Target, a PqqD family protein from unclassified Candidatus Tectomicrobia: MSDPDREKPRTRGEVLCREVDDGFILYDPLTEKVHSLNSSAAYVWDCLDGRLSLAEIAESMQAFPGAGGRDLLRDVLDAVEGFRREGLLLPPDGEAAQRPG

Starting antibody Fv: VH: QVQLQQPGAELVKPGTSMKLSCKASGYTFTSGYIHWVKQRPGQGLEWIGMIRPDSGFIKYNENFKSKATLTVDKSSSTAYMQFSSLTSEDSAVYYCVREEIEPKGFIYWLDYWGQGTTLTVSS VL: DIVLTQSPASLAVSLGQRATISCRASESVTYRGDIFMHWYQQKPGQPPKLLIFRGSNLQSGIPVRFSGSGSRTDFTLTINPVEADDVATYYCHQNYDSPETFGSGTKLEIK

The predicted pose of the binder on its target:
Amino acid sequence: MSDPDREKPRTRGEVLCREVDDGFILYDPLTEKVHSLNSSAAYVWDCLDGRLSLAEIAESMQAFPGAGGRDLLRDVLDAVEGFRREGLLLPPDGEAAQRPG
Amino acid sequence: QVQLQQPGAELVKPGTSMKLSCKASGYTFTSGYIHWVKQRPGQGLEWIGMIRPDSGFIKYNENFKSKATLTVDKSSSTAYMQFSSLTSEDSAVYYCVREEIEPKGFIYWLDYWGQGTTLTVSS
Amino acid sequence: DIVLTQSPASLAVSLGQRATISCRASESVTYRGDIFMHWYQQKPGQPPKLLIFRGSNLQSGIPVRFSGSGSRTDFTLTINPVEADDVATYYCHQNYDSPETFGSGTKLEIK
């Protein structure tokens, strides 16, 4: 249950993000996994600072080449759900964490 | 297996309207866009537009906006393109095409094409 | 609209030799390393078939003798070695900007 106009997800601070030749990687020291991101997914990751809603992130991407003119909110929701499924985000306030590992 | 089933040929008279079908199977129909592409005999490919079945969102090539209307029927997993007032210039092969998305999101490509419908507009 | 200019319009290549097909975009189709250029093969009487996506990625089931390279505005499809089954027209395609556009095609023949 996510309200894209109200929920403002935030990444776990210990996850490291590094630019590489073919995009970006995330290293999660808790799970010891490496996750590859393209530039657009990395932009979404960088926006998950607890201050922006998913709808605001999608709106900010409308000017992006290759992504503009699309229904981007669905794509942002899917990307964020992917991050959540991997345990890379802080739990929403007031919910018990379901941490991998 | 992914399949996009299109009628092989349609013969129609000028001035009529026509609805071309594209029945999808072998994947989740609502997970991405369906595109439509025109190819006149011996010529290249023209992008007509795309529709996202789950939301109904549509983007048209401006050159086709007054000629074509894209719709979907989610219950039958079928995409449609309807022509307004056909002319001989509409005679072409029309493909429906499935869009795939990179697993990391946000990057797209056309990975599976229907066999195409050859539309002939003739008196 | 982004215009894709393919060269040559046609070429004849001996079996076992290399074919090189060029596609030049009127504007960059690359954003921060992500490439929005794709290649298709179309044999007579058949729909196009995806060969290469995102500039250089080989689609599943396509032989490794097909390769793509390039960035920004200049892209190349290479077929090495050319086999008889490769007689077809090849199209580049960009989805960087709307409307999506295709190149005019390059017809490959065996000489």
């Amino acid at each position: 249950m996510s309200d894209p106009d109200r929920e403002k997800p935030r990444t776990r601070g210990e996850v490291l993000c590094r630019e590489v030749d073919d995009g970006f990687i995330l290293y999660d020291p808790l799970t010891e996994k490496v996750h590859s991101l393209n530039s657009s997914a990395a932009y979404v990751w960088d926006c998950l600072d607890g201050r922006l809603s998913l709808a605001e992130i999608a709106e900010s991407m409308q000017a992006f080449p290759g992504a503009g003119g699309r229904d981007l909110l669905r794509d942002v929701l899917d990307a964020v759900e992917g991050f959540r499924r991997e345990g890379l985000l802080l739990p929403p306030d007031g919910e018990a964490a379901q941490r991998p590992g | 297996q992914v399949q996009l089933q299109q009628p092989g040929a349609e013969l129609v008279k000028p001035g009529t309207s026509m609805k071309l079908s594209c029945k999808a199977s072998g994947y989740t129909f609502t997970s991405g866009y369906i595109h439509w592409v025109k190819q006149r005999p011996g010529q290249g490919l023209e992008w007509i537009g795309m529709i996202r079945p789950d939301s109904g969102f549509i983007k048209y090539n401006e050159n086709f906006k007054s000629k074509a209307t894209l719709t979907v029927d989610k219950s039958s997993s079928t995409a449609y393109m309807q022509f307004s007032s056909l002319t001989s210039e509409d005679s072409a092969v029309y493909y429906c095409v499935r869009e795939e998305i990179e697993p990391k999101g946000f990057i797209y490509w056309l990975d599976y094409w229907g066999q195409g419908t050859t539309l002939t507009v003739s008196s | 609209d982004i215009v894709l200019t393919q060269s040559p319009a046609s070429l004849a290549v001996s079996l076992g030799q290399r074919a090189t097909i060029s596609c030049r975009a009127s504007e960059s189709v690359t954003y921060r390393g992500d490439i929005f250029m794709h290649w298709y093969q179309q044999k007579p009487g058949q729909p196009p078939k995806l060969l290469i996506f995102r500039g250089s990625n080989l689609q599943s089931g396509i032989p490794v003798r097909f390769s793509g390279s390039g960035s920004r505005t200049d892209f190349t499809l290479t077929i090495n070695p050319v086999e008889a089954d490769d007689v077809a027209t090849y199209y580049c395609h960009q989805n960087y900007d709307s409307p999506e556009t295709f190149g005019s095609g390059t017809k490959l023949e065996i000489k």

The site comprises the target loop from Phe64 to Asp71 and helical stretches around target Ser40 and Asp75. CDR-H3 sets VH Phe106 against the helices, CDR-H2 meets target Asp71, Arg74 and Asp75, and VL aromatic residues cover target Phe64 to Gly66.

Numbering is sequential along each chain, and antibody residues are marked VH or VL. All structures and binding changes here are computed predictions, not experimental observations.

## Variant 1: VH Y108D

VH Tyr108 lies against target Arg70 and hydrogen-bonds to target Asp75. With Y108D in the sequence, predicted affinity is higher, and this variant becomes the incumbent, the design to build on. The aspartate and the VH Phe106 backbone both hydrogen-bond to target Asn38, while VH Tyr33 takes over target Asp75. This rearranged network probably outweighs the CDR-H3 contacts it replaces.

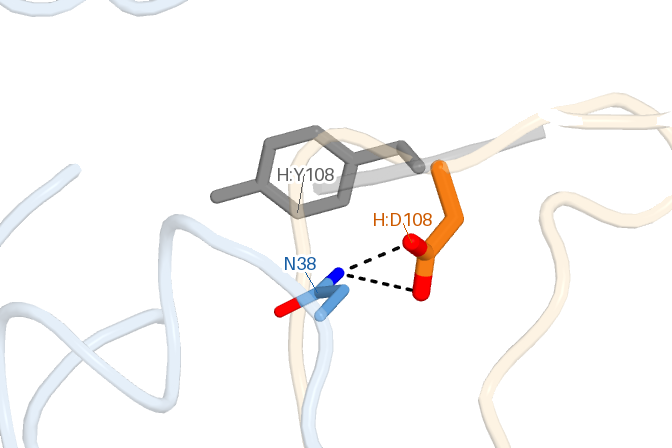
VH Y108D beside target Asn38, with the old binder overlaid on the new pose (old side chain gray, new orange, target blue). These views use one predicted model apiece and draw its polar contacts as dashes; some don't hold up in repeat predictions, and the text doesn't count them.

## Variant 2: VH S55T

VH Ser55 in CDR-H2 hydrogen-bonds to target Asp71. S55T neither helps nor hurts modelled binding and is not kept. Threonine preserves the bond, and its added contact with target Arg74 seems worth little.

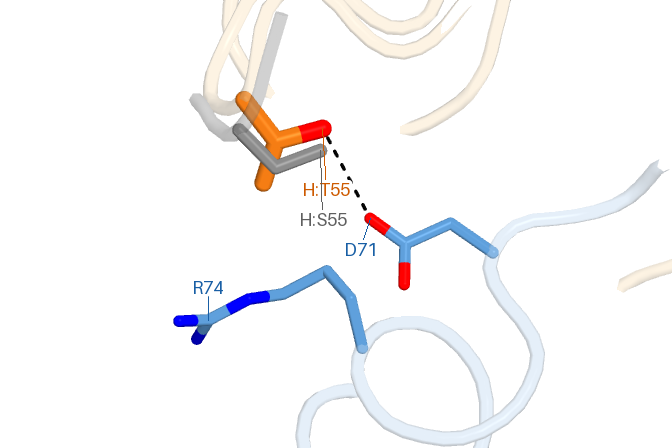
VH S55T with target Asp71 and Arg74.

## Variant 3: VH F106Y

VH Phe106 nestles among target Ser40, Val44, Met61, Asp75, Val76 and Ala79. The F106Y variant is expected to lose much affinity. Its backbone hydrogen bonds survive, but contacts with target Val44, Val76 and Ala79 disappear. This largely nonpolar pocket probably accommodates a hydroxyl poorly.

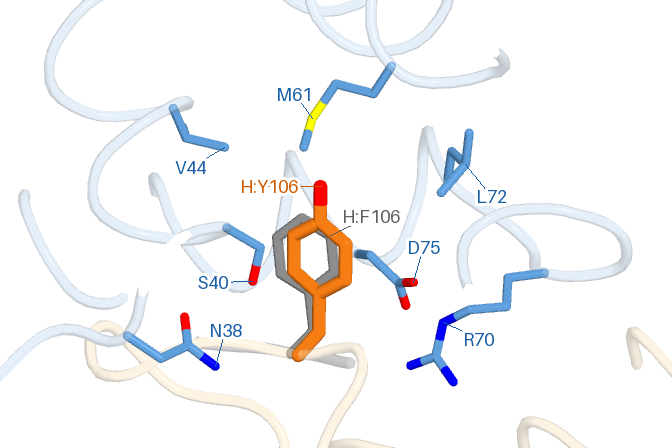
VH F106Y amid target residues including Ser40, Val44, Met61 and Asp75.

## Variant 4: VH K59R

VH Lys59 in CDR-H2 touches target Gly69. In the K59R variant, predicted recognition roughly equals the incumbent's, so lysine stays. Arginine offers the same charge and the same contact.

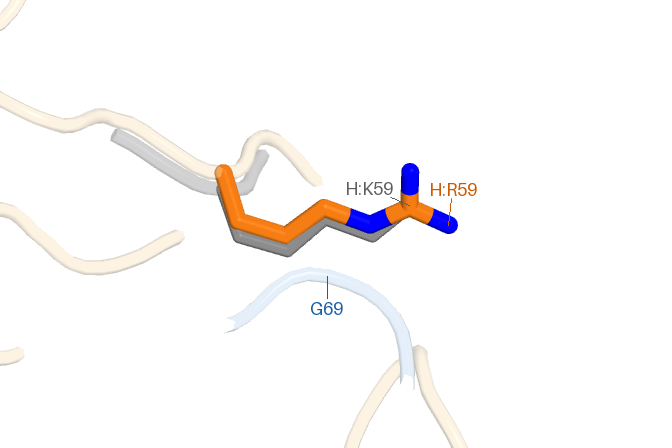
VH K59R beside target Gly69.

## Variant 5: VH S55F

An aromatic ring replaces the VH Ser55 hydroxyl that bonds to target Asp71. Once S55F is in place, computed affinity is far lower. No reliable pose emerges, so crowding and loss of the bond are only plausible explanations.

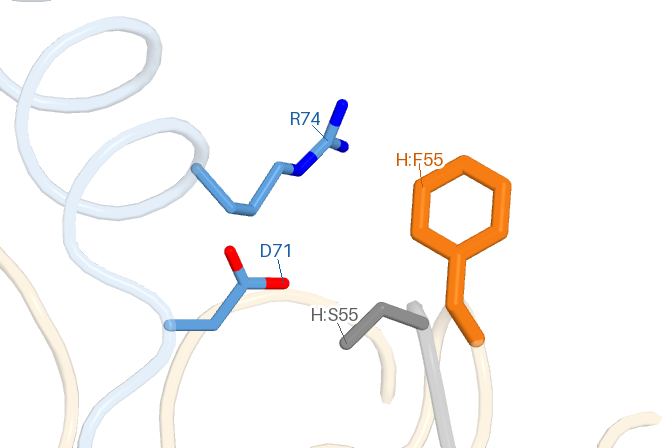
VH S55F with target Asp71 and Arg74.

## Variant 6: VH I107D

VH Ile107 in CDR-H3 rests on target Phe64, Gly66, Ala67 and Arg70. I107D badly hurts predicted binding. Aspartate trades all that packing for a hydrogen bond to target Asn38, apparently poor compensation for a hydrophobic side chain against the loop.

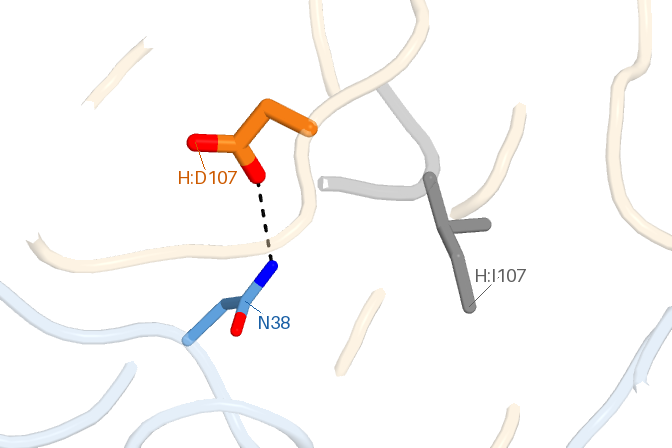
VH I107D near target Asn38, with the old binder overlaid on the new pose.

## Variant 7: VH S55Y

VH Ser55, the partner of target Asp71, becomes tyrosine. The S55Y variant is predicted to lose substantial affinity. The complex cannot be placed with confidence, but a hydroxyl at the end of a bulky ring probably cannot stand in for serine's.

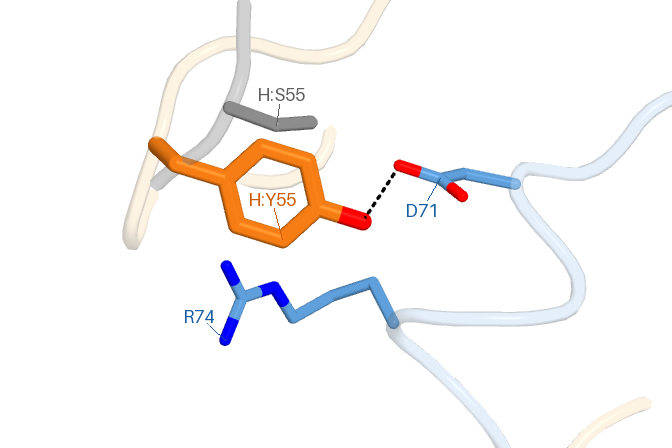
VH S55Y with target Asp71 and Arg74.

## Variant 8: VH G105S

VH Gly105 in CDR-H3 only grazes target Asn38, Ser40 and Ala41. With G105S, modelled recognition is level with the incumbent's, and glycine stays. Serine hydrogen-bonds to target Asn38 and its neighbours gain contacts, but VH Arg52 nears the like charge of target Arg74, possibly offsetting these gains.

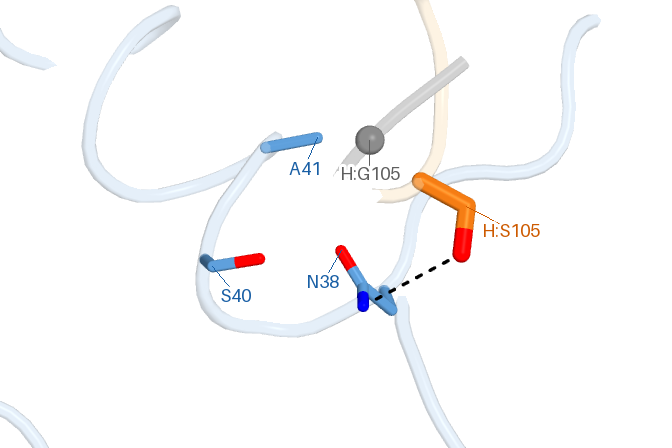
VH G105S with target Asn38, Ser40 and Ala41.

## Variant 9: VH S55R

A long, positive side chain replaces VH Ser55 opposite target Asp71. With S55R present, expected affinity is far lower. Arginine forms a salt bridge with that aspartate, but both it and VH Arg52 sit close to target Arg74. Repulsion and bulk likely cost more than the bridge returns.

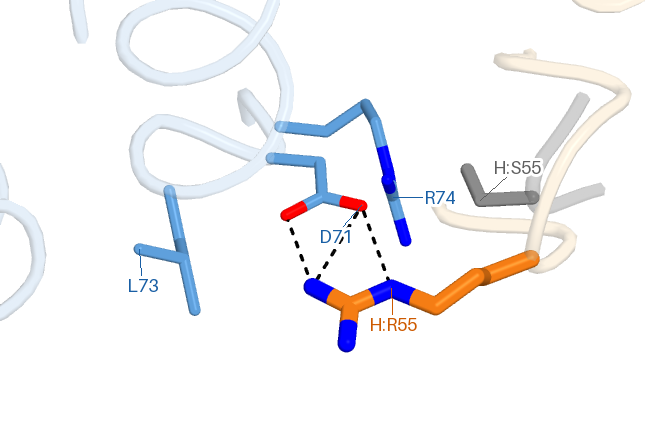
VH S55R with target Asp71, Leu73 and Arg74.

## Variant 10: VH K104P

VH Lys104 in CDR-H3 contacts target Leu37, Gly82 and Glu86. K104P helps computed binding and joins the incumbent. Proline settles against target Ala41, Ala79 and Phe83. Its compact ring probably suits this nonpolar helical surface and may also stiffen the CDR.

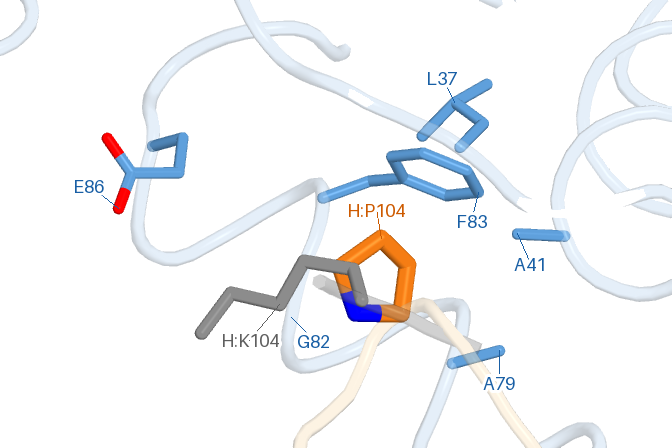
VH K104P with target Leu37, Ala41, Ala79, Gly82, Phe83 and Glu86.

## Variant 11: VH F57N

VH Phe57 in CDR-H2 lies across target Gly69, Arg70 and Asp71. The F57N variant is predicted to gain affinity and becomes the incumbent. Asparagine hydrogen-bonds to the backbone of target Asp71, and VH Asp54 no longer sits close to that residue's like charge. Either change could contribute.

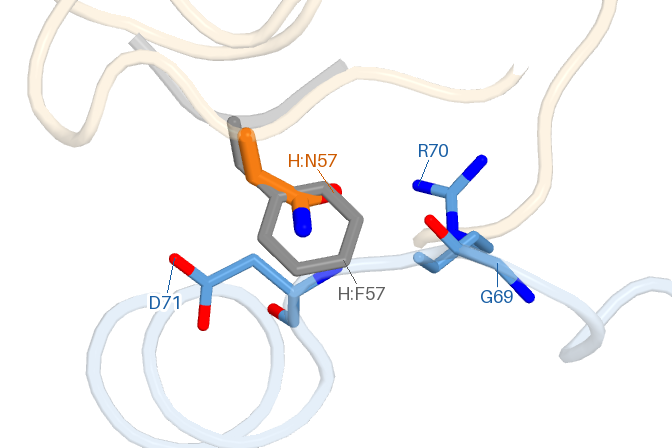
VH F57N with target Gly69, Arg70 and Asp71.

## Variant 12: VL N57H

VL Asn57 in CDR-L2 scarcely reaches target Asp22. In the N57H variant, computed recognition is about equal to the incumbent's, so asparagine stays. Histidine gains a hydrogen bond to that aspartate, perhaps too peripheral to matter.

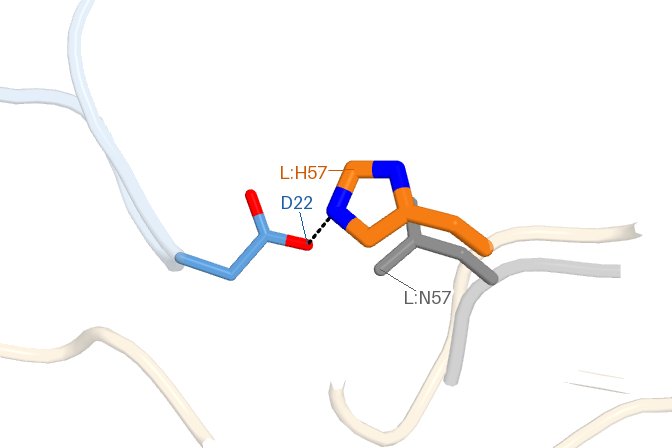
VL N57H beside target Asp22.

## Variant 13: VH I107N

A neutral amide replaces VH Ile107, which covers target Phe64, Gly66, Ala67 and Arg70. Once I107N is introduced, predicted affinity drops sharply. Asparagine bonds to the backbone of target Pro65, but of the old contacts retains only target Gly66. Together with I107D, this points to lost hydrophobic packing more than to charge.

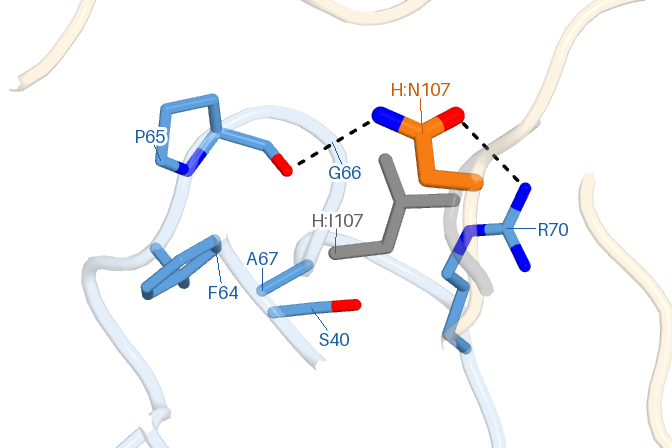
VH I107N with target Ser40, Phe64 to Ala67, and Arg70.

## Variant 14: VL Y96H

VL Tyr96 in CDR-L3 leans on target Pro65 and shares a backbone hydrogen bond with target Gly66. Y96H leaves modelled binding about unchanged and is not adopted. Both contacts persist, suggesting that the smaller ring suffices.

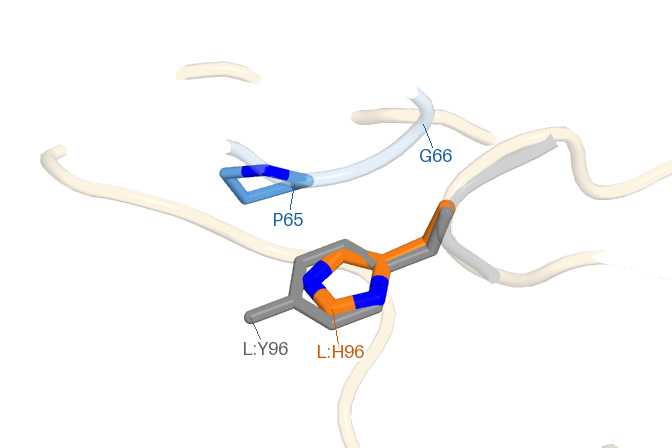
VL Y96H with target Pro65 and Gly66.

## Variant 15: VL S98I

VL Ser98 in CDR-L3 has no consistent target partner. The S98I variant is expected to match the incumbent's affinity, so serine remains. Isoleucine reaches target Gly68, which probably offers little surface to bury.

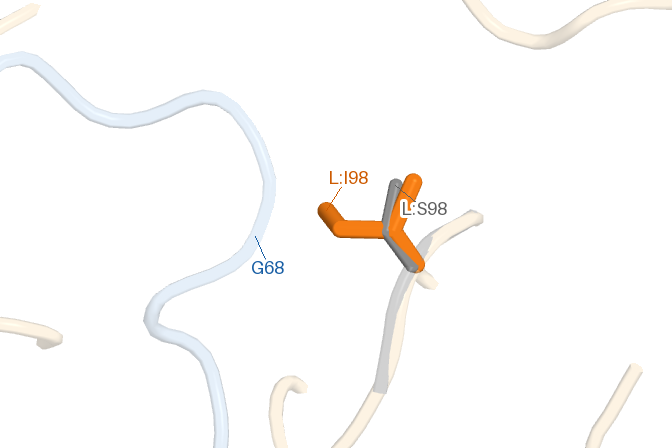
VL S98I beside target Gly68.

## Variant 16: VL R32Y

VL Arg32 in CDR-L1 just brushes target Glu19 and Phe24. With R32Y, predicted recognition is essentially the same, and the incumbent stands. Tyrosine finds no lasting contact, so neither side chain appears to contribute much.

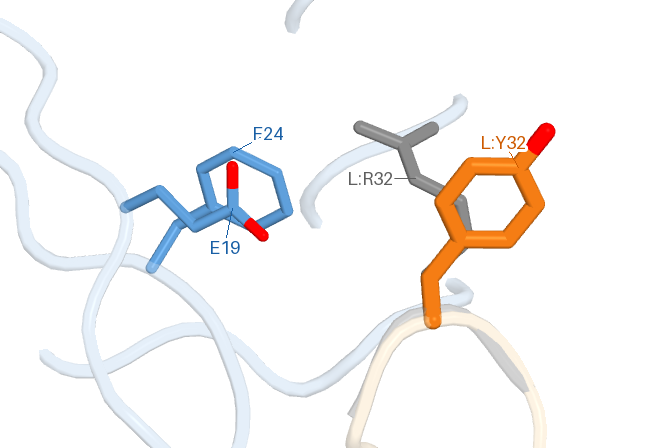
VL R32Y with target Glu19 and Phe24.

## Variant 17: VH R52W

VH Arg52 in CDR-H2 forms salt bridges with target Asp75 and Asp78 and lies along target Asp71 and Arg74. With R52W in the sequence, computed affinity is much lower. Tryptophan keeps the packing but loses both bridges, implying that charge pairing is this position's main contribution.

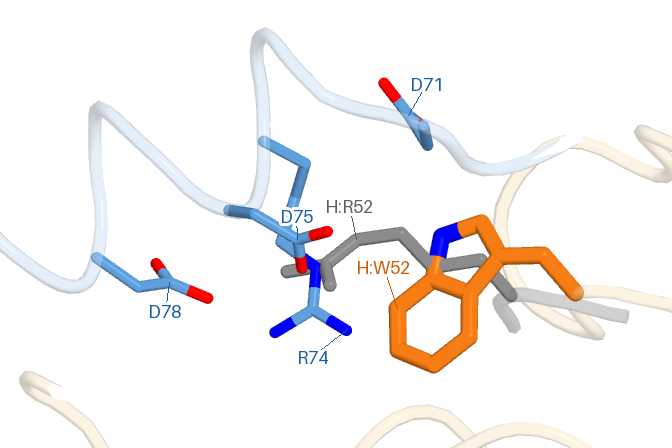
VH R52W with target Asp71, Arg74, Asp75 and Asp78.

## Variant 18: VL Y31D

VL Tyr31 in CDR-L1 spans target Ser39, Phe64 and Pro65. Y31D hurts predicted binding. Aspartate touches only the proline, and is probably too short and polar to cover this patch.

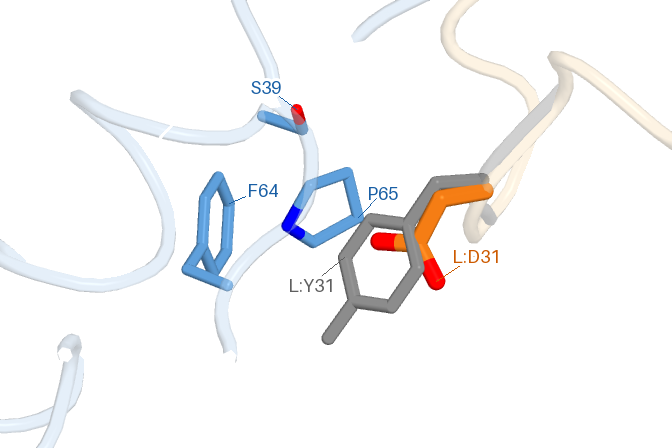
VL Y31D with target Ser39, Phe64 and Pro65.

## The resulting design

The best design carries VH Y108D, K104P and F57N. It is predicted to bind far better than the start, with a confidently modelled interface.

Final sequence: VH: QVQLQQPGAELVKPGTSMKLSCKASGYTFTSGYIHWVKQRPGQGLEWIGMIRPDSGNIKYNENFKSKATLTVDKSSSTAYMQFSSLTSEDSAVYYCVREEIEPPGFIDWLDYWGQGTTLTVSS VL: DIVLTQSPASLAVSLGQRATISCRASESVTYRGDIFMHWYQQKPGQPPKLLIFRGSNLQSGIPVRFSGSGSRTDFTLTINPVEADDVATYYCHQNYDSPETFGSGTKLEIK

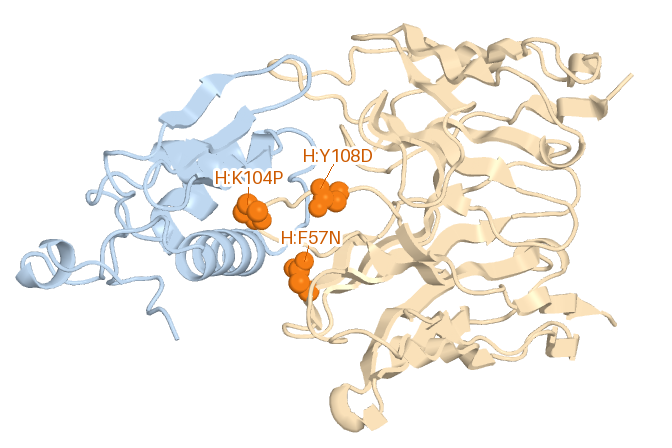
The final complex, with the target pale blue, the Fv pale orange and the substituted side chains as orange spheres.

## What this target wants

The predictions favor a nonpolar CDR-H3 core: VH Pro104 on target Ala41, Ala79 and Phe83, VH Phe106 against target Val44 and Met61, and VH Ile107 on the loop at target Phe64. Rings at VL 31 and VL 96 suit the surface around target Pro65.

Around that core, they favor matched polar groups. VH Arg52 pairs with target Asp75 and Asp78, VH Asp108 bonds to target Asn38, and target Asp71 takes bonds from VH Asn57 and a small hydroxyl residue at VH 55. VH Tyr33 and the salt bridge from VH Glu99 to target Arg70 also feature in the model, though neither is varied.

The predictions disfavor bulk at VH 55, added polarity at VH 106 or VH 107, and loss of the VH 52 charge or the VL 31 ring. Extra contacts at the rim bring no clear predicted gain.